# Nanobody design against a TetR/AcrR family transcriptional regulator from Bacillales

Target sequence: MSLYEKLPSDFLIQFYYEVKKMISKGLVSKNMYYELGLIIASASRRGILMDKPKDFEQHIVHEVLMELSN

Starting nanobody, numbered sequentially rather than by an antibody scheme: QVQLVESGGGLVQAGGSLRLSCAASGNINSFRIMGWYRQTPGSQRELVATIIYKDPSNAGNTNYVDSVKGRFTISGDNAKNTVYLQMSSLKPEDTAVYYCNLGLVDYSRAGVYYYWGQGTQVTVSS

Co-folded model of the target and the binder:
Amino acid sequence: MSLYEKLPSDFLIQFYYEVKKMISKGLVSKNMYYELGLIIASASRRGILMDKPKDFEQHIVHEVLMELSN
Amino acid sequence: QVQLVESGGGLVQAGGSLRLSCAASGNINSFRIMGWYRQTPGSQRELVATIIYKDPSNAGNTNYVDSVKGRFTISGDNAKNTVYLQMSSLKPEDTAVYYCNLGLVDYSRAGVYYYWGQGTQVTVSS
């Protein structure tokens, strides 16, 4: 179970927006997309829907989604 | 690379107080979440108190689990890269290993990084 599962929902949401802000500035990495995937998955389990970058699932989400489904 | 070092744990009688410290080495001057978690044998590590810093210069926003509200206070000293947990009115149920955690959004490396301390034992006798 990831660390994000333990955070208050409002902190998780703030973390999500900060990561999206980094992406919007063109600062991207595999680590960042991996962590964003974990944040989105944790939020989804709480019923909180978070938008994904358009290319997100094409690059790394398959591996993250498989890990989080366990 | 960041390293977290906890201190301040120990043995205390019920009703007593302790102050935990978590000092971070390295550059953490960015959006970050820091917090205290605790764990008893056979249980998952559980959140106790957390503080979020949206900007390097801002005062952090805090959150507590219900069982410690009014008894525990998380605070920070950004000049020392340190967060504290002031624990008051301690109960035997607060006995656990307390871990410091940092989640850091690092713009210079374009990544998200997590760090854990090694833990400090808090034992509250009845």
């Amino acid at each position: 179970m990831s660390l994000y599962e333990k955070l208050p929902s409002d902190f998780l949401i703030q973390f999500y927006y900060e990561v999206k802000k980094m992406i919007s500035k063109g600062l991207v990495s595999k680590n960042m997309y991996y962590e964003l995937g974990l944040i989105i998955a944790s939020a989804s389990r709480r019923g909180i829907l978070m938008d994904k970058p358009k290319d997100f699932e094409q690059h790394i989400v398959h591996e993250v989604l498989m890990e989080l489904s366990n | 690379q960041v390293q977290l070092v906890e201190s301040g744990g120990g043995l205390v009688q019920a009703g007593g107080s302790l102050r935990l410290s978590c000092a971070a080495s390295g550059n953490i001057n960015s959006f970050r979440i820091m917090g205290w978690y605790r764990q008893t044998p056979g249980s998952q590590r559980e959140l106790v108190a957390t503080i979020i810093y949206k900007d390097p210069s801002n005062a952090g926003n805090t959150n507590y689990v219900d069982s410690v509200k009014g008894r525990f206070t998380i605070s920070g000293d950004n000049a020392k890269n340190t967060v504290y947990l002031q624990m008051s009115s301690l109960k035997p149920e607060d006995t656990a290993v307390y871990y410091c955690n940092l989640g850091l959004v690092d713009y210079s490396r374009a990544g998200v990084y997590y760090y854990w301390g090694q833990g400090t034992q808090v034992t509250v006798s009845s």

All structures and binding outcomes here are computed predictions, not measurements.

Candidate 1. G103V and Y113T, both in CDR3, together underperform the starting design by a wide margin in silico. The original G103 only grazes target F15, and Y113 only grazes target N31. The variant cannot be placed reliably on the target, so there are no new contacts to compare. Both replacements branch right next to the backbone, which may strain the loop, but their effects cannot be separated. The starting design remains the incumbent.

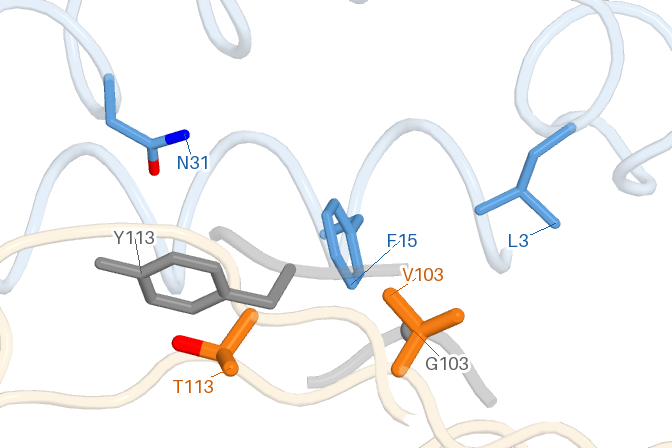
G103V and Y113T near target L3, F15 and N31, with old side chains in gray, new ones in orange and target residues in blue. These views use one predicted model apiece and draw its polar contacts as dashes; the text goes by what most predictions agree on, which may be fewer bonds.

Candidate 2. With Y107R in CDR3, predicted affinity is lower. The tyrosine hydrogen-bonds to target E18 and rests against E18, M22 and L27. Arginine keeps only the M22 contact and, rather than pairing with acidic E18, brings its positive charge close to target K25. Lost packing and charge repulsion probably both contribute, and the tyrosine stays.

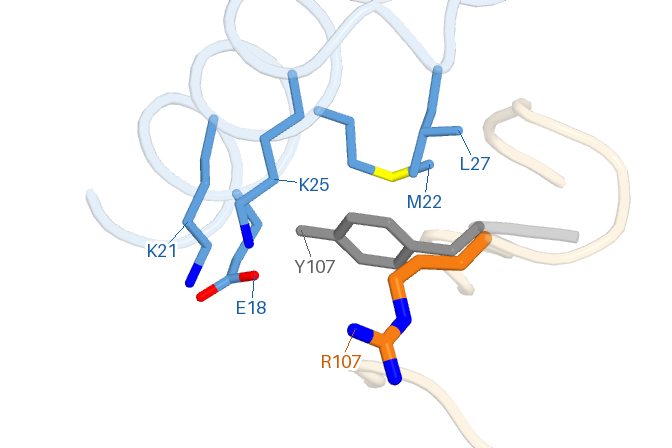
Y107R with target E18, K21, M22, K25 and L27.

Candidate 3. The CDR2 pair T50R and I52V greatly underperforms in silico. In the incumbent, T50 lies against target P8 and F11, and I52 against F11 and Q14. No dependable binding arrangement emerges for the variant. A long, charged arginine may fit poorly against the proline and phenyl rings, and valine has less reach than isoleucine, but neither replacement is tested alone. Both are dropped.

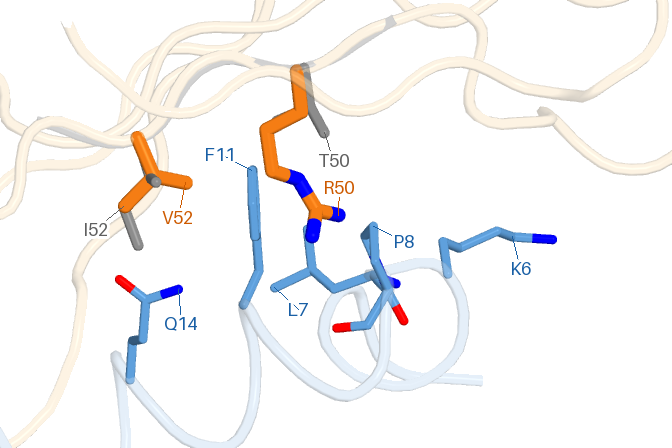
T50R and I52V, laid onto the incumbent's pose, with target K6, L7, P8, F11 and Q14.

Candidate 4. V112I in CDR3 outperforms the incumbent in silico. Like valine, isoleucine contacts target F15 and E35 and makes a backbone hydrogen bond to N31. Nearby, binder A110 gains target V28, while three packing contacts lapse: binder V105 with target E18, Y107 with L27, and Y114 with E35. These shifts do not clearly explain the gain, though the extra carbon may fill the space beside F15 better. This design becomes the incumbent.

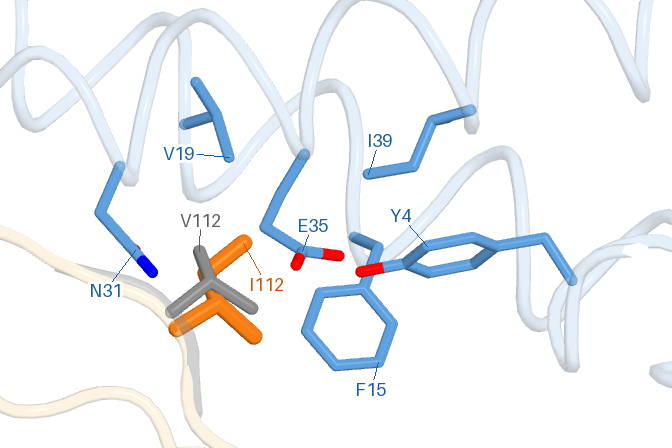
V112I with target Y4, F15, V19, N31, E35 and I39.

Candidate 5. Combining I33H in CDR1 with R109E in CDR3 gives much lower predicted affinity. I33 sits on a hydrophobic patch formed by target L7, F11 and F15, whereas R109 just brushes target S29. The variant's position on the target is uncertain. Burying a polar histidine in that patch is a plausible cause, although the charge reversal at 109 could also matter. Neither is kept.

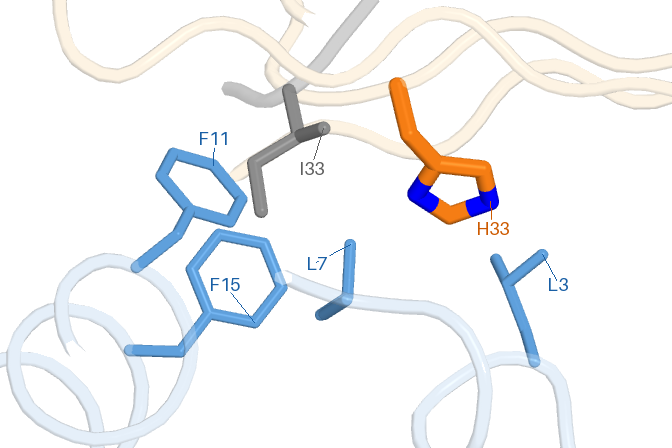
I33H with target L3, L7, F11 and F15.

Candidate 6. Y113F in CDR3 leaves predicted affinity essentially unchanged. In the incumbent the tyrosine leans on target N31, and phenylalanine does the same. The ring seems sufficient for this contact, with the hydroxyl adding little. The incumbent keeps Y113.

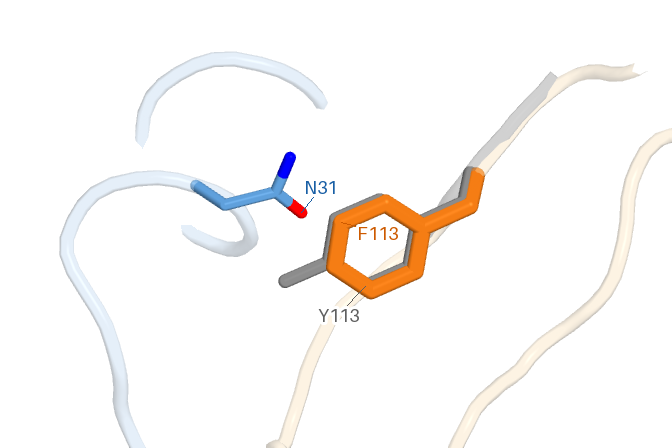
Y113F beside target N31.

Candidate 7. I112R in CDR3 underperforms severely in silico. It removes the isoleucine that contacts target F15 and E35, and the variant has no credible modelled pose. Arginine might in principle pair with E35, but the result suggests that the site needs a compact nonpolar group against F15 more than a partner for that charge. I112 is retained.

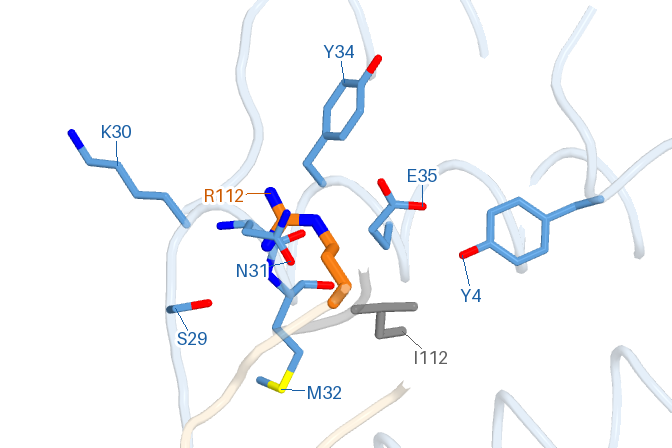
I112R, laid onto the incumbent's pose, with target Y4, S29, K30, N31, M32, Y34 and E35.

Candidate 8. For R109Y in CDR3, predicted affinity is lower than the incumbent's. Arginine and tyrosine alike make only glancing contact with target S29, so the aromatic ring finds no new surface to cover. The contacts do not account for the decline, and R109 stays.

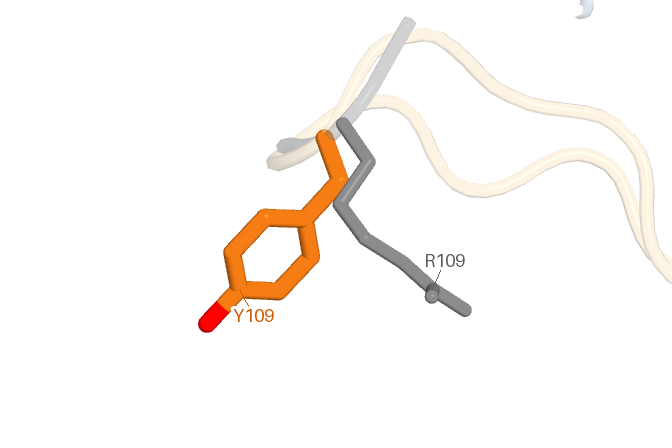
R109Y, with no target residue close enough to be drawn.

Candidate 9. K54L in CDR2 lowers predicted affinity sharply. Both side chains lie against target Q14, so the contacts leave the size of the drop unexplained. Lysine hydrogen-bonds to Q14 in the starting model, though not in the incumbent's, and a flexible, charged side chain may suit this polar neighbor better than leucine does. The replacement is discarded.

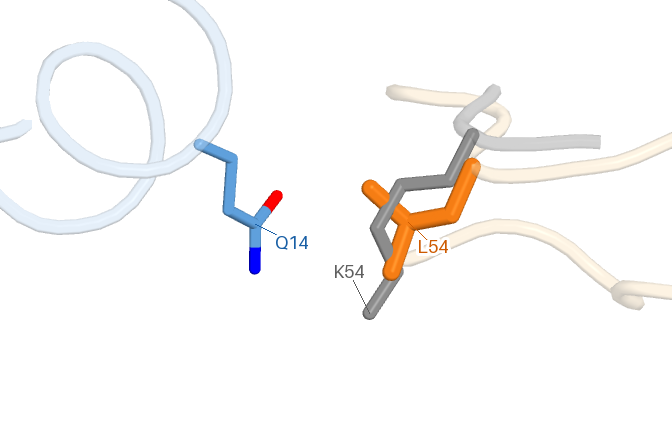
K54L beside target Q14.

Candidate 10. Y107I in CDR3 substantially underperforms the incumbent in silico. The tyrosine it replaces hydrogen-bonds to target E18 and contacts E18 and M22, and with isoleucine no trustworthy complex is predicted. Since arginine also fares worse here, the position seems to favor the reach and flat shape of an aromatic ring over either positive charge or hydrophobicity alone. Y107 remains.

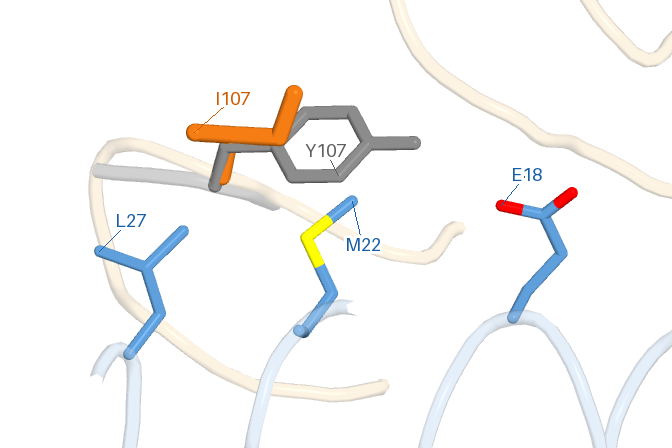
Y107I with target E18, M22 and L27.

Candidate 11. G111A and Y113L, both in CDR3, together underperform in silico. G111 skims target M22, S29, N31 and M32, and alanine in its place settles against N31. Meanwhile L113 loses the tyrosine's contact with N31 and finds no consistent alternative. The cost could come from losing the ring, from restricting the backbone where glycine allowed freedom, or from both. The incumbent is unchanged.

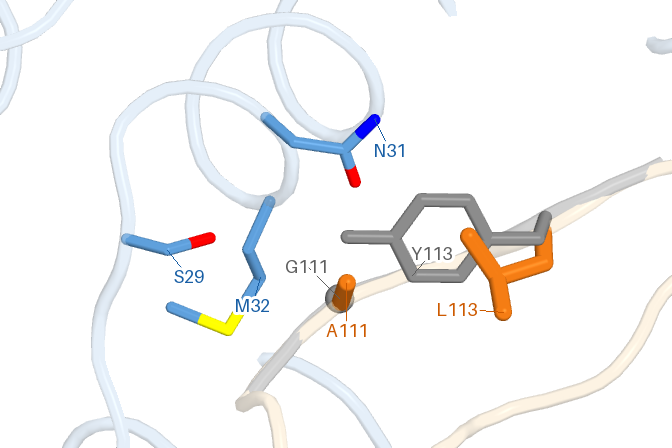
G111A and Y113L with target S29, N31 and M32.

Candidate 12. With G103L in CDR3, predicted affinity is higher. Glycine scarcely reaches target F15, whereas leucine contacts L3, Y4 and F15, apparently filling a hydrophobic gap. Elsewhere, binder L47 picks up target P8, N101 picks up L3, and I112 picks up V19, while binder Y114 loses its hydrogen bond to target Y4. Position 103 can therefore take a side chain. Valine's shorter, differently branched shape may have hurt candidate 1, but so may Y113T. G103L joins V112I in the new incumbent.

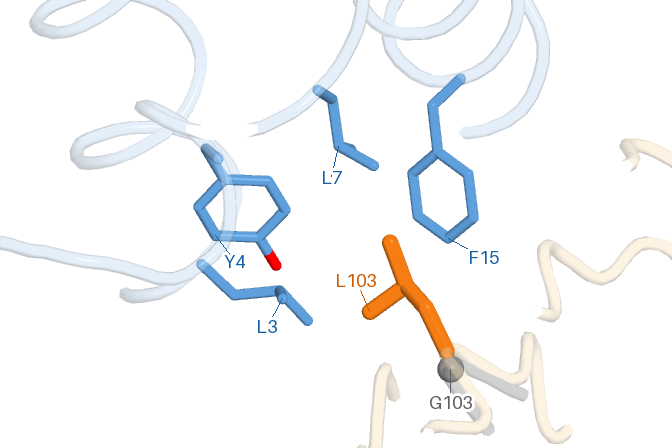
G103L with target L3, Y4, L7 and F15.

Candidate 13. I52L in CDR2 performs on a par with the incumbent in silico. Leucine preserves the contacts with target F11 and Q14, and binder framework residue N61 also comes to touch F11. The site appears to accept either branching pattern in a nonpolar side chain of this size. I52 is kept.

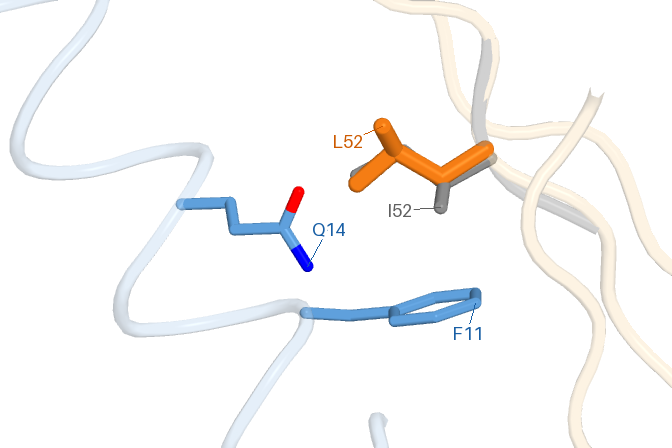
I52L with target F11 and Q14.

Candidate 14. I112L in CDR3 makes no appreciable difference to predicted affinity. Both isomers contact target F15, V19 and E35 and keep the backbone hydrogen bond to N31. Taken with the valine and arginine results, this suggests that nonpolar volume matters more here than exact shape. The incumbent keeps isoleucine.

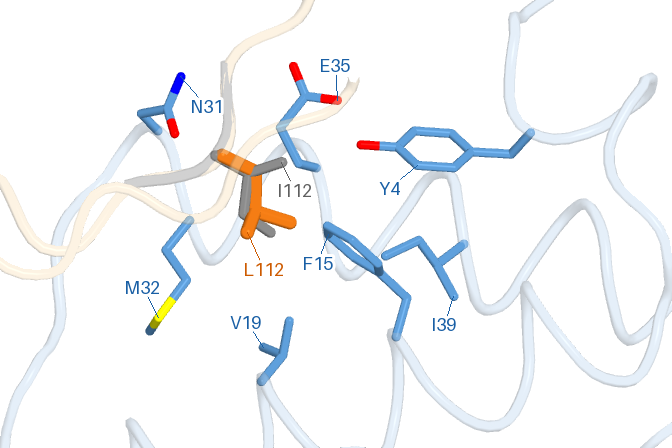
I112L with target Y4, F15, V19, N31, M32, E35 and I39.

Candidate 15. S30G in CDR1 and V105L in CDR3 together outperform the incumbent in silico. Binder position 30 has no lasting target contact before or after. V105 touches target F15 and M22, and the longer leucine adds E18 and V19 along the same helix face. Binder N61 gains target F11 and I112 gains M32, while F31 loses Q14, I33 loses L7, and Y107 loses its hydrogen bond to E18. The broader packing at 105 is a plausible source of the gain, but an effect of glycine on CDR1 cannot be excluded. Both replacements are carried forward.

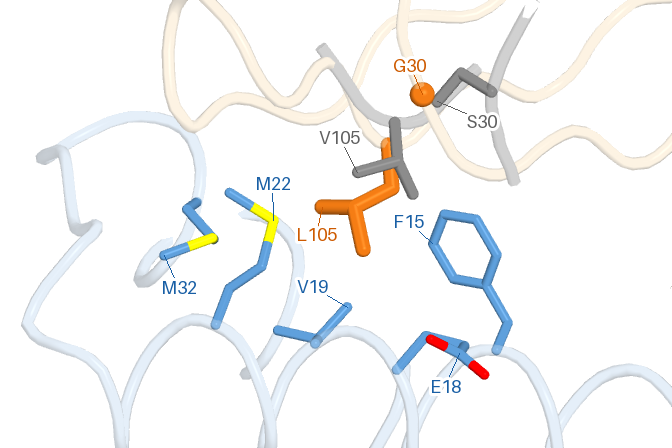
V105L and S30G, with target F15, E18, V19, M22 and M32.

Candidate 16. L103W in CDR3 gives far lower predicted affinity. Tryptophan keeps leucine's contacts with target L3, Y4 and F15 and adds L7, and binder F31 regains target Q14. However, binder Y37 and N101 both lose target L3, and binder L105 loses target F15. The large ring probably overfills the gap and displaces its neighbors from the target. L103 stays.

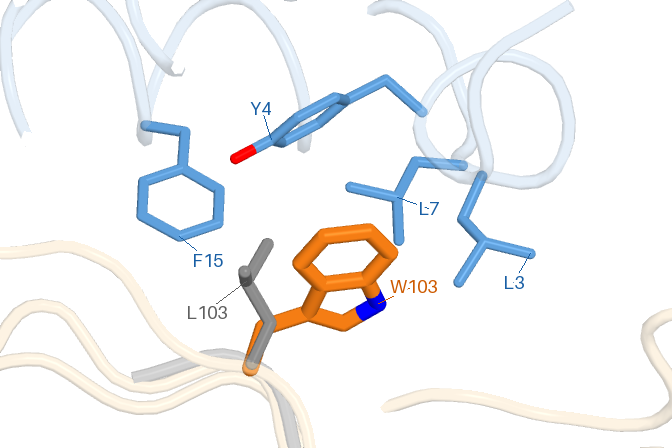
L103W with target L3, Y4, L7 and F15.

The best design overall is candidate 15, which carries S30G, G103L, V105L and V112I. It far outperforms the starting nanobody in silico, and its interface is predicted with confidence.

Final sequence: QVQLVESGGGLVQAGGSLRLSCAASGNINGFRIMGWYRQTPGSQRELVATIIYKDPSNAGNTNYVDSVKGRFTISGDNAKNTVYLQMSSLKPEDTAVYYCNLLLLDYSRAGIYYYWGQGTQVTVSS

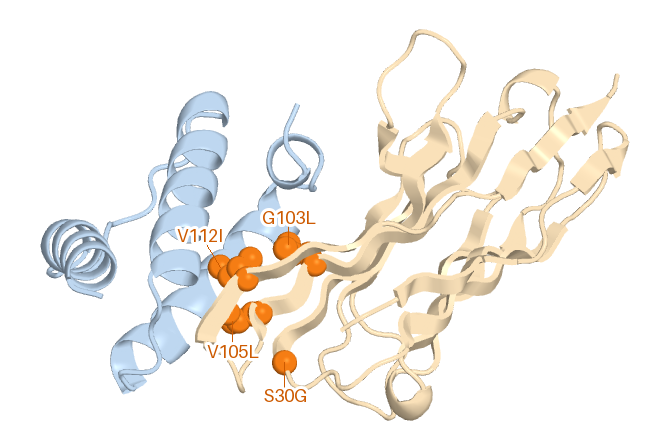
The final complex, with the target in pale blue, the binder in pale orange and the side chains that differ from the start as orange spheres.

Against this target, the predictions favor medium-sized aliphatic side chains gathered around target F15. Binder L103 links F15 to target L3 and Y4, L105 covers F15, E18, V19 and M22, and I112 meets F15, V19, M32 and E35. Leucine serves about as well at 112, and the support for leucine at 105 comes only from its pairing with S30G.

Around this core, binder F31 and I33 also cover target F15, while I33, T50 and I52 (or leucine) surround target F11. The nanobody framework contributes too, with Y37 and W116 on target L3, and L47 and N63 on target P8. Backbone hydrogen bonds join binder R45, A110 and I112 to target K6, S29 and N31, respectively. The predictions also favor keeping tyrosine at binder position 107 against target M22, an aromatic ring at 113 beside target N31, and K54 and R109, although contacts do not explain these last two preferences.

The replacements to avoid, by the same predictions, are tryptophan at 103, arginine at 112, arginine or isoleucine at 107, leucine at 54 and tyrosine at 109. Polar or charged replacements facing target F11 also look risky, though they are tested only in pairs. Overall, the models favor nonpolar side chains that fill the gaps around target F15 without crowding their neighbors.